# Substitutions in an antibody Fv against a Pseudoalteromonas orphan protein

The starting design is an antibody Fv modeled against a helical stretch and neighboring loops of an orphan protein from Pseudoalteromonas. All structures and binding effects here are inferred by computation, not observed in experiments.

Target: MNQAVLFNDDVSFDAQLQQLTFSAMANGQLIQCVIELTNFKLANKNEALVYFQLYKFDYEELAEQLIEDEEYDDNGLIVITQEF

Starting Fv: VH: DVQLQESGPSLVKPSQTLSLTCSVTGDSIERDVWSWIRKFPGNRLEYMGYVYGDDYTGYNPSLKSRISITRDTSKNQYYLDLNSVTTEDTATYYCANFAREYWGQGTLVTVSA VL: DIVLTQSPATLSVTPGNSVSLSCRASQSIGNNLHWYQQKSHESPRLLIKYASTLESGIPSRFSGSGSGTDFTLSINSVETEDFGMYFCQQRGTLIFTFGGGTKLEIK

Folding the sequences together gives this model.
């Protein structure tokens, strides 16, 4: 696949913040993507892994679009508030 | 390219354990979330639960401690065990993968004395 | 617990006419509502994902709308192969929930 963005298989989870983080490579730069959950309540990393696996394609597609549109926050992160 | 096939008994007596196998061909079950669903007489669907990895399971609270979903990656199979069945457990049982939208063809299990 | 309530339970229609099926969620689920068709002796088939996105290979006479708590599946010009059961499904929890179903039958 000839894409400018390549996603790593490195999801992590912060249960207190209800955030998942995964990374991508674009133009030789490592980019952190953060999913902020407001309605979905995940108890632990195991549930977060299941959640991310269920929606992996959707989150990667959304993150790729945001990277291409240069929608970085003030800290250089791609922040995703869409829940699937 | 990926196929799911349920197998197991079609008749189970009350109080026994209902045990089903889902055989997956065309891809490995190792990294995906694999589910069991059932359809009751009267056409109501119930999501029963899932397995991811060996220790990562989630179950419908309505099934309480009666349900166990396990897998064997060396056989590329995952399993449903439902304990202490009653006639209310008569249903068509499906295995499925919702991330990639694959379903087995379903197997009818009748619970009858 | 998220409860999905489908209405009507049974909908009789003459082929060629259009219909709408309703699904109401007990709490907001955003667009995380999916529609399935199940014909006799078949496995469920995904029609609509994320409230309004048509699944590949599904005829364009099917469409979905709604968000939050109120969702609609529409079928324009019903064909004879469309008769069967229709279920909504939410995936806003890791344990998914189905609606009670709507039976679409020939009038």
């Amino acid at each position: 696949m000839n894409q400018a963005v390549l996603f790593n298989d490195d999801v992590s989870f912060d249960a207190q913040l209800q955030q998942l983080t995964f990374s991508a490579m674009a133009n030789g730069q490592l980019i952190q993507c953060v999913i902020e959950l407001t309605n979905f309540k995940l108890a632990n990393k195991n549930e977060a892994l299941v959640y991310f696996q269920l929606y992996k394609f959707d989150y990667e597609e959304l993150a790729e679009q945001l990277i291409e549109d240069e929608e970085y926050d003030d800290n250089g992160l791609i922040v995703i508030t869409q829940e699937f | 390219d990926v196929q799911l096939q349920e197998s197991g008994p079609s008749l189970v007596k009350p109080s026994q354990t209902l045990s089903l196998t889902c055989s997956v061909t065309g891809d490995s079950i190792e990294r995906d979330v694999w589910s069991w669903i059932r359809k009751f007489p009267g056409n109501r669907l119930e999501y029963m639960g899932y397995v991811y990895g060996d220790d990562y399971t989630g179950y419908n609270p309505s099934l309480k401690s009666r349900i166990s979903i396990t897998r064997d990656t060396s056989k590329n199979q995952y399993y449903l065990d439902l304990n202490s069945v009653t006639t209310e457990d008569t249903a068509t049982y499906y295995c499925a993968n919702f991330a990639r939208e694959y379903w087995g063809q379903g197997t009818l299990v009748t619970v009858s004395a | 617990d998220i409860v999905l309530t489908q209405s009507p339970a049974t909908l009789s229609v003459t082929p060629g006419n259009s219909v709408s099926l309703s699904c109401r969620a007990s709490q907001s689920i955003g667009n995380n509502l999916h529609w399935y068709q199940q014909k006799s002796h078949e496995s469920p088939r995904l029609l609509i994902k994320y409230a309004s996105t048509l699944e590949s290979g599904i005829p364009s006479r099917f469409s979905g709308s709604g968000s939050g708590t109120d969702f609609t599946l529409s079928i324009n010009s019903v064909e004879t192969e469309d008769f069967g059961m229709y279920f909504c499904q939410q995936r806003g929890t890791l344990i998914f929930t189905f609606g009670g179903g709507t039976k679409l039958e020939i009038k």

Numbering is sequential along each chain, so it may differ from standard antibody schemes.

Heavy-chain V33, Y50, Y52, Y56 and A99 cover the target's helical N46, L49, V50, Q53 and L54, while heavy-chain R31 forms a salt bridge with target D9. Light-chain L94 nestles among target F40, L42, E47, V50 and Y51, and light-chain F96 meets target L54. Light-chain N32, Y50 and R91 hydrogen-bond to target F84, D58 and Y55, respectively. Each step modifies the running best, initially this design.

## Step 1: light-chain L94I

The predicted affinity conferred by L94I trails that of the running best. Leucine in this CDR-L3 position reaches target F40, L42, E47, V50 and Y51, but isoleucine keeps only E47. Light-chain N32 also loses its hydrogen bond to the target F84 backbone. Branching closer to the backbone probably fits this hydrophobic patch less well, and leucine stays.

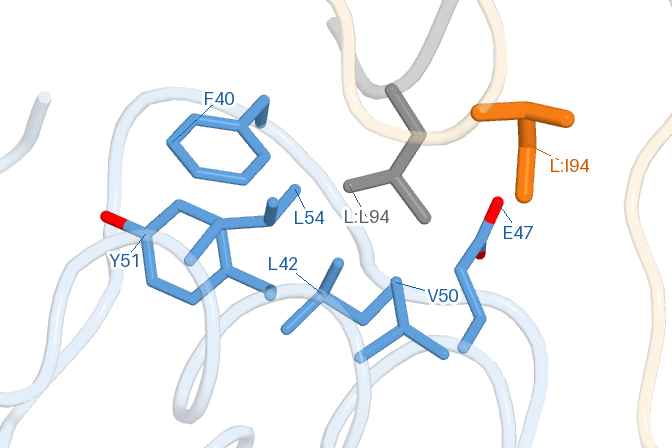
Light-chain L94I near target F40, L42, E47, V50 and Y51, with the old side chain gray, the new one orange and target residues blue. In every panel, a dashed line is a polar contact in that particular model; the text counts only contacts that most of the models share.

## Step 2: heavy-chain Y52R + light-chain G92D

Of the running best and the Y52R + G92D variant, the better predicted binder is the running best, by far. Heavy-chain Y52 normally lies against target L49, V50 and Q53, and light-chain G92 grazes target F40. The variant has no reliable docked position, and this step cannot divide the blame between the two new charges. Neither is kept.

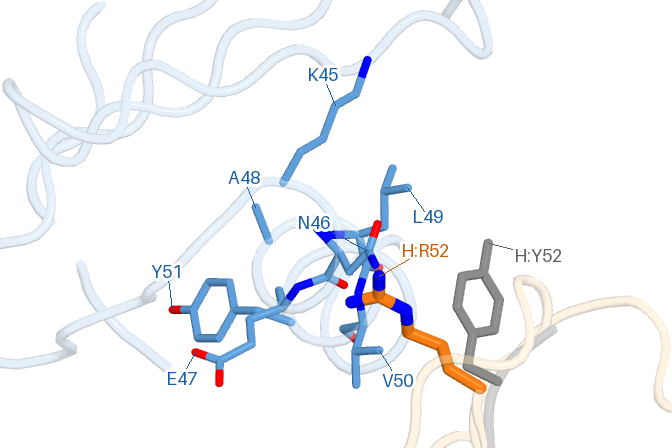
Heavy-chain Y52R near target L49 and V50, with the variant overlaid on the earlier pose.

## Step 3: heavy-chain Y50W + light-chain L94V

When Y50W + L94V is modeled, the complex is strongly destabilized. Both original residues touch target V50, and the variant cannot be placed with confidence. Tryptophan may crowd that spot, or the shorter valine may leave a gap. Both are dropped.

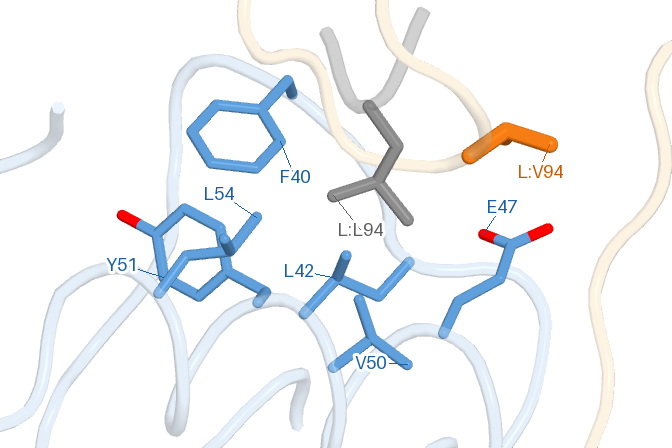
Light-chain L94V near target F40, L42, E47, V50 and Y51.

## Step 4: heavy-chain R31K

The predicted affinity conferred by R31K roughly equals that of the running best. Lysine preserves the positive charge in CDR-H1, the salt bridge with target D9 and the backbone hydrogen bond to target Q53. With nothing gained, arginine stays.

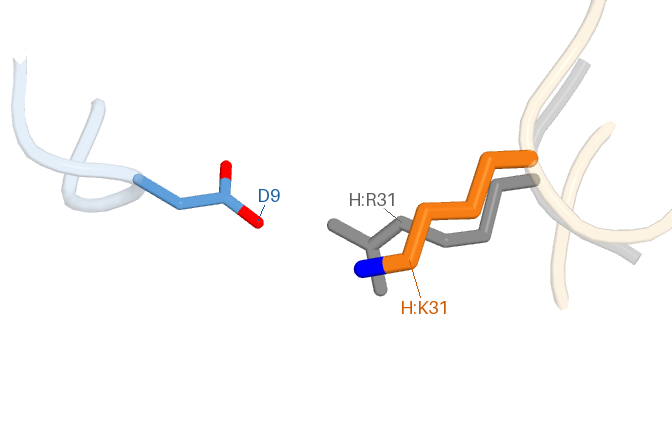
Heavy-chain R31K beside target D9.

## Step 5: light-chain G92M

Between the running best and the G92M variant, neither is clearly the better predicted binder. Glycine skims target F40, and methionine only brushes N39 and F40. There seems to be room for a long side chain in this part of CDR-L3, but methionine finds little to grip and is not kept.

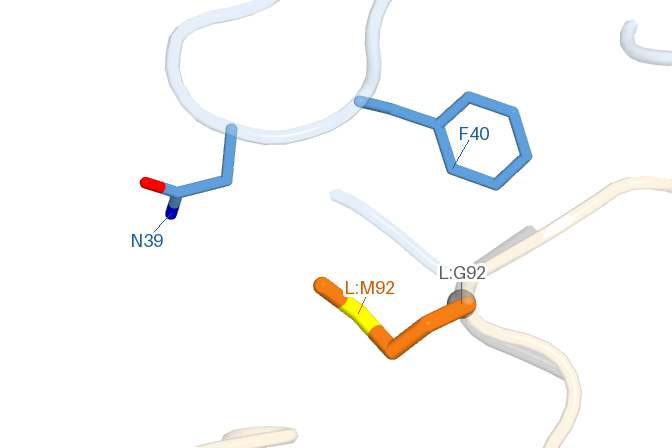
Light-chain G92M beside target N39 and F40.

## Step 6: light-chain G92N

When G92N is modeled, the complex is essentially unaffected. Like glycine, the neutral, polar asparagine makes only glancing contact with target F40. Glycine remains.

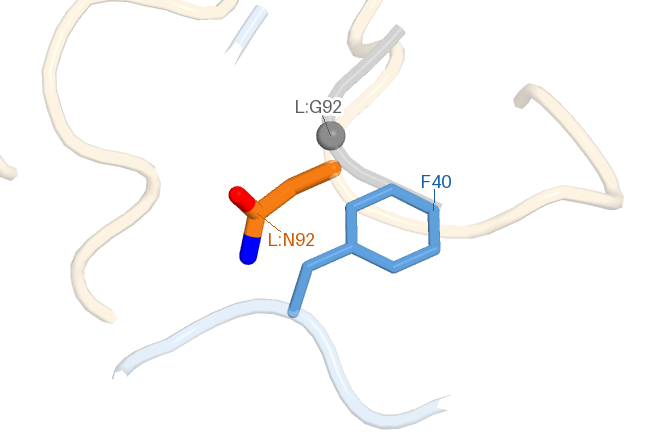
Light-chain G92N beside target F40.

## Step 7: heavy-chain R31Q

The affinity computed for R31Q about matches that of the running best. Glutamine gives up the salt bridge with target D9 but retains the backbone hydrogen bond to Q53, while heavy-chain Y56 picks up target L49. The salt bridge therefore looks dispensable, though arginine is retained.

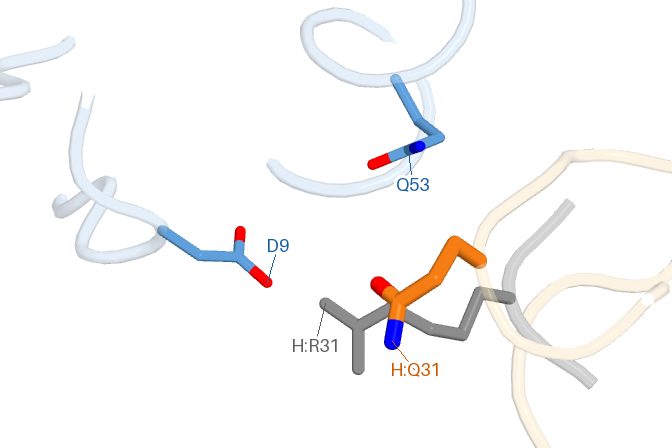
Heavy-chain R31Q with target D9 and Q53.

## Step 8: heavy-chain Y52R

Of the running best and the Y52R variant, the running best is predicted to bind far better. Replacing the CDR-H2 ring that covers target L49, V50 and Q53 leaves no dependable pose. A flexible, charged side chain is probably a poor cover for this largely nonpolar surface. Y52R is discarded, and alone it could account for step 2.

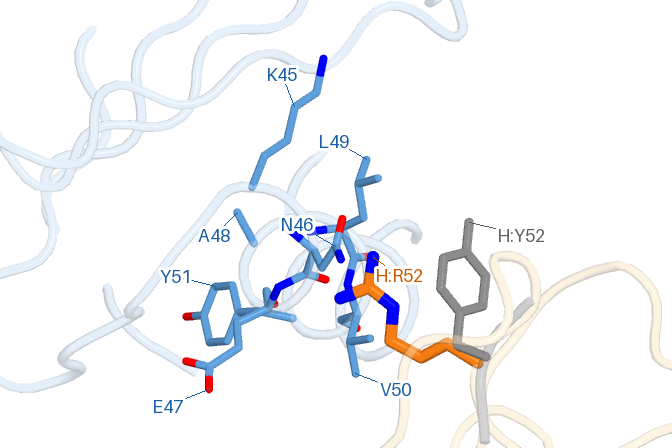
Heavy-chain Y52R alone near target L49 and V50, superimposed on the earlier pose.

## Step 9: light-chain G92D + L94I

When G92D + L94I is modeled, the complex is severely destabilized. The variant has no trustworthy placement, so new contacts cannot be read. L94I alone cost less, suggesting that aspartate adds harm, perhaps because the target is acidic. G92D is never tested alone, however, and both are dropped.

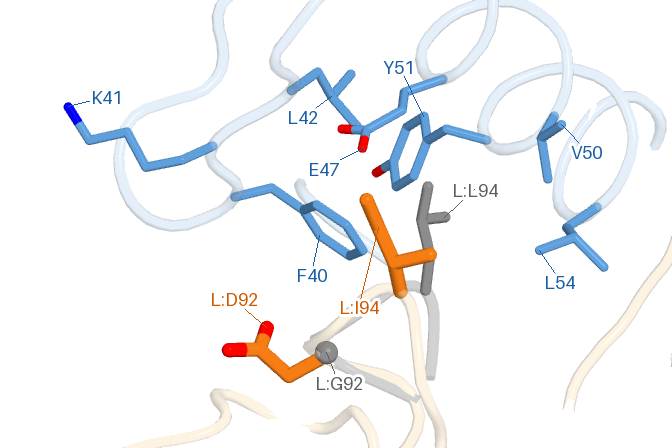
Light-chain G92D + L94I near target F40, L42, E47 and Y51, overlaid on the earlier pose.

## Step 10: light-chain Y50F + T53R

The predicted affinity conferred by Y50F + T53R exceeds that of the running best. In CDR-L2, phenylalanine loses the hydrogen bond to target D58 but still touches D58 and F84, and adds Y55. Threonine had no lasting contact, whereas arginine forms salt bridges with target D58 and E61. Heavy-chain D32 also comes against target Q53.

Charge pairing along the helix is a plausible explanation, although this step does not separate the substitutions. Both enter the running best.

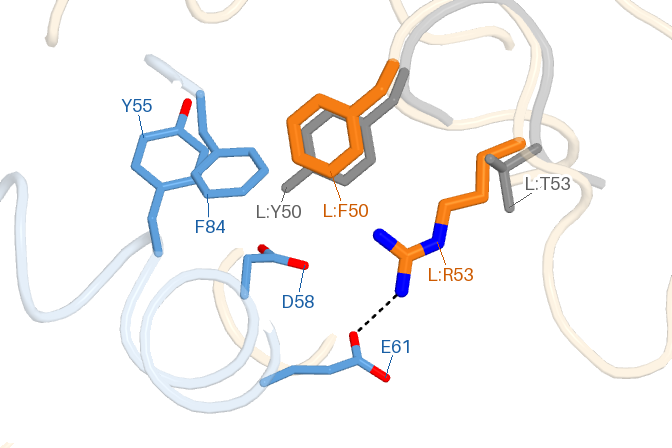
Light-chain Y50F + T53R with target Y55, D58, E61 and F84.

## Step 11: heavy-chain Y52F

Between the running best and the Y52F variant, the prediction favors neither. Phenylalanine covers target L49, V50 and Q53 just as tyrosine does. Together with the arginine result, this suggests that the ring matters and the hydroxyl does not. Tyrosine stays.

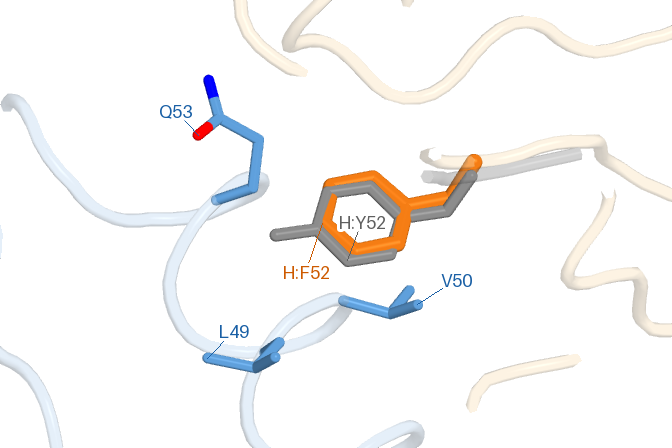
Heavy-chain Y52F against target L49, V50 and Q53.

## Step 12: heavy-chain V33R

When V33R is modeled, the complex is greatly destabilized. Valine in CDR-H1 sits against target V50, Q53 and L54, and with arginine no convincing pose emerges. A long, charged side chain probably cannot fit this hydrophobic center, so valine is retained.

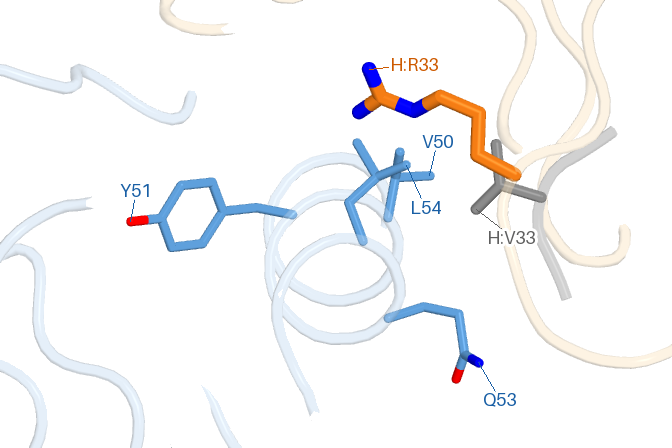
Heavy-chain V33R near target V50, Q53 and L54, laid over the earlier pose.

## Step 13: light-chain G92K

The predicted affinity conferred by G92K surpasses that of the running best. Where glycine grazed target F40, lysine grazes F84. Elsewhere, light-chain N32 gains a hydrogen bond to target Y55, heavy-chain R31 settles against target D9, and light-chain L94 loses target F40.

Lysine's own contacts do not explain the gain. General attraction to an acidic target would fit the indifference to methionine and asparagine and the poor aspartate combinations, but that is an inference. G92K is carried forward.

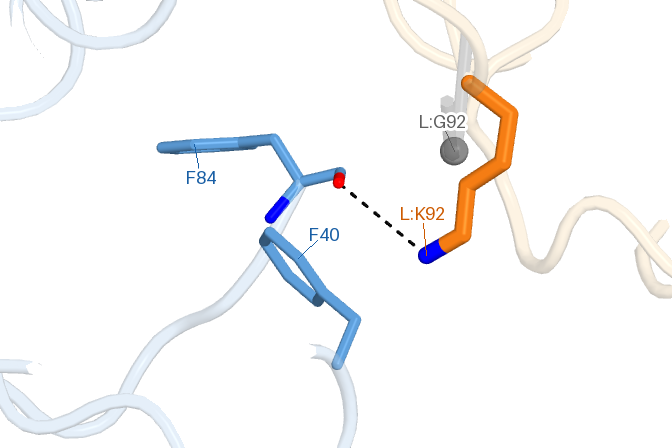
Light-chain G92K with target F40 and F84.

## Step 14: light-chain N32W

Of the running best and the N32W variant, the better predicted binder is the variant. This CDR-L1 position trades a hydrogen bond to target Y55 for contact with the aromatic residues F40, Y51, Y55 and F84. Light-chain N31 gains a hydrogen bond to the target F84 backbone, and light-chain K92 now rests on target F40. Light-chain R91 exchanges its backbone hydrogen bond to target Y55 for packing, and heavy-chain R31 eases away from target D9.

The broad indole ring likely buries enough aromatic surface to outweigh the lost hydrogen bonds. N32W joins the running best.

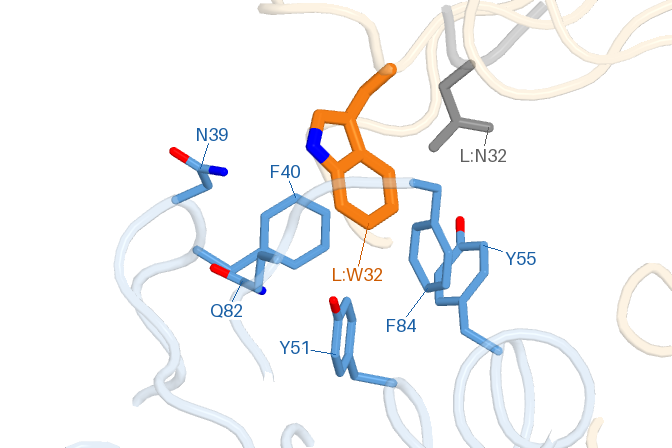
Light-chain N32W among target F40, Y51, Y55 and F84.

## Step 15: light-chain F50Y

When F50Y is modeled, the complex is about as stable as before. Tyrosine keeps the contacts with target Y55, D58 and F84 and restores the hydrogen bond to D58, while light-chain W32 reaches target Q82. Since either ring serves here, T53R is the likelier source of the gain in step 10. Phenylalanine stays.

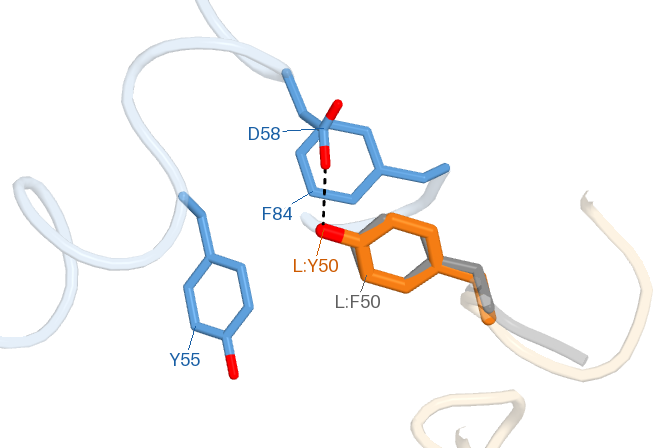
Light-chain F50Y with target Y55, D58 and F84.

## Step 16: heavy-chain Y52F + E101D

The predicted affinity conferred by Y52F + E101D is level with that of the running best. The ring still covers target L49, V50 and Q53, and neither acid at position 101 in CDR-H3 makes a persistent target contact. Light-chain W32 adds target Q82 without evident benefit. Neither substitution is kept.

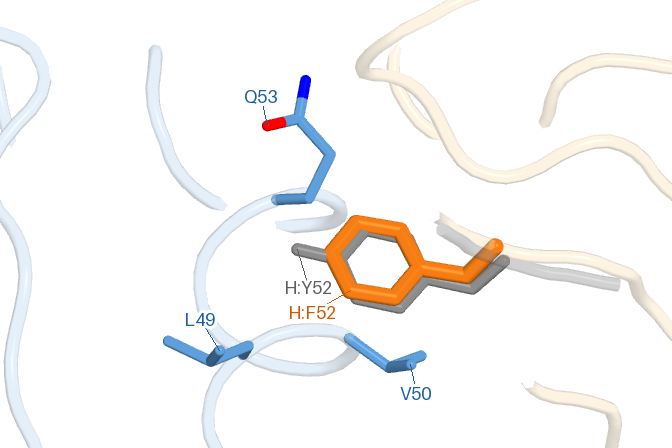
Heavy-chain Y52F, from the paired substitution, with target L49, V50 and Q53.

## Step 17: heavy-chain Y52F

Of the running best and this Y52F variant, neither is expected to bind better. Phenylalanine loses target Q53 this time but holds L49 and V50, suggesting that the nonpolar contacts count most. Tyrosine remains.

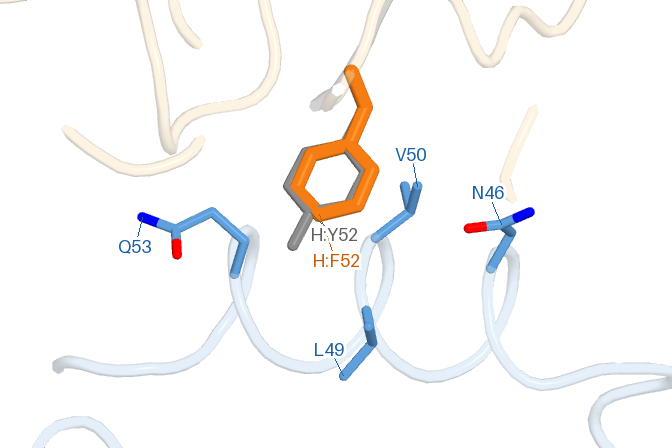
Heavy-chain Y52F near target N46, L49, V50 and Q53.

## Step 18: heavy-chain R31S + light-chain F50Y

When R31S + F50Y is modeled, the complex shows little change in stability. Heavy-chain R31 by now only skims target D9 and Q53, so serine, which brushes Q53, gives up little. Light-chain Y50 again hydrogen-bonds to target D58, and light-chain W32 reaches target Q82. Neither substitution is adopted.

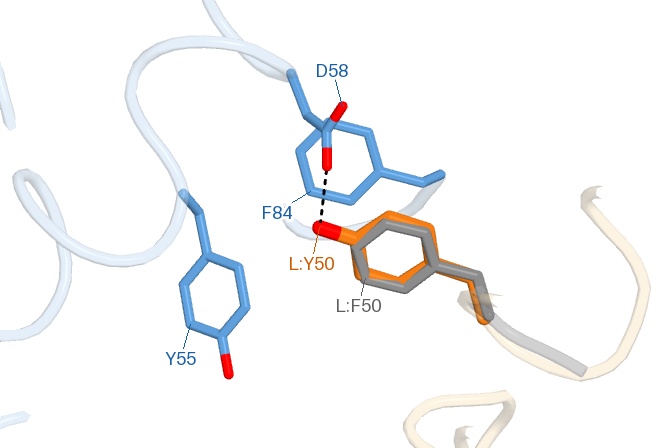
Light-chain F50Y, from the paired substitution, with target Y55, D58 and F84.

## The final design and what the target wants

The best design overall carries light-chain N32W + Y50F + T53R + G92K. It has a confidently modeled interface and is predicted to bind far better than the start.

Final Fv: VH: DVQLQESGPSLVKPSQTLSLTCSVTGDSIERDVWSWIRKFPGNRLEYMGYVYGDDYTGYNPSLKSRISITRDTSKNQYYLDLNSVTTEDTATYYCANFAREYWGQGTLVTVSA VL: DIVLTQSPATLSVTPGNSVSLSCRASQSIGNWLHWYQQKSHESPRLLIKFASRLESGIPSRFSGSGSGTDFTLSINSVETEDFGMYFCQQRKTLIFTFGGGTKLEIK

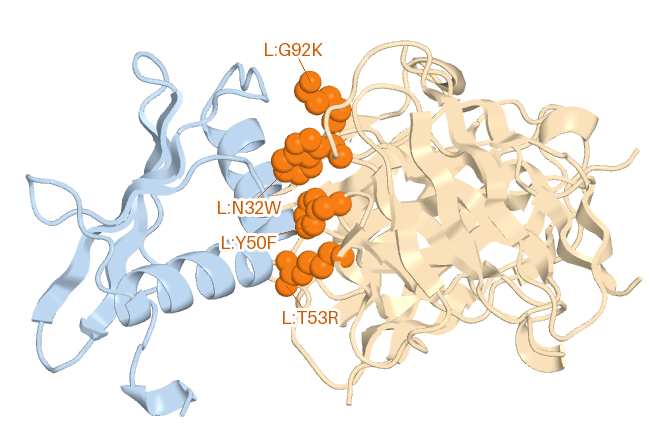
The final complex, with the target pale blue, the binder pale orange and side chains that differ from the start as orange spheres.

The predictions favor close, mostly nonpolar cover for target L49, V50 and L54: a compact valine at heavy-chain 33, tyrosine or phenylalanine at heavy-chain 52, and leucine at light-chain 94. Heavy-chain Y50 and A99 and light-chain F96 complete that surface, though none is varied alone.

The target's aromatic cluster of F40, Y51, Y55 and F84 favors tryptophan at light-chain 32, with either tyrosine or phenylalanine at light-chain 50. Positive charge appears useful around it. In the final model, light-chain R53 pairs with target E61, light-chain framework K49 pairs with target D58, and light-chain K92 lies against target F40. Heavy-chain 31 tolerates several polar residues.

The predictions argue against arginine at heavy-chain 33 or 52, isoleucine at light-chain 94, and heavy-chain Y50W combined with light-chain L94V. Less certainly, they also disfavor aspartate at light-chain 92.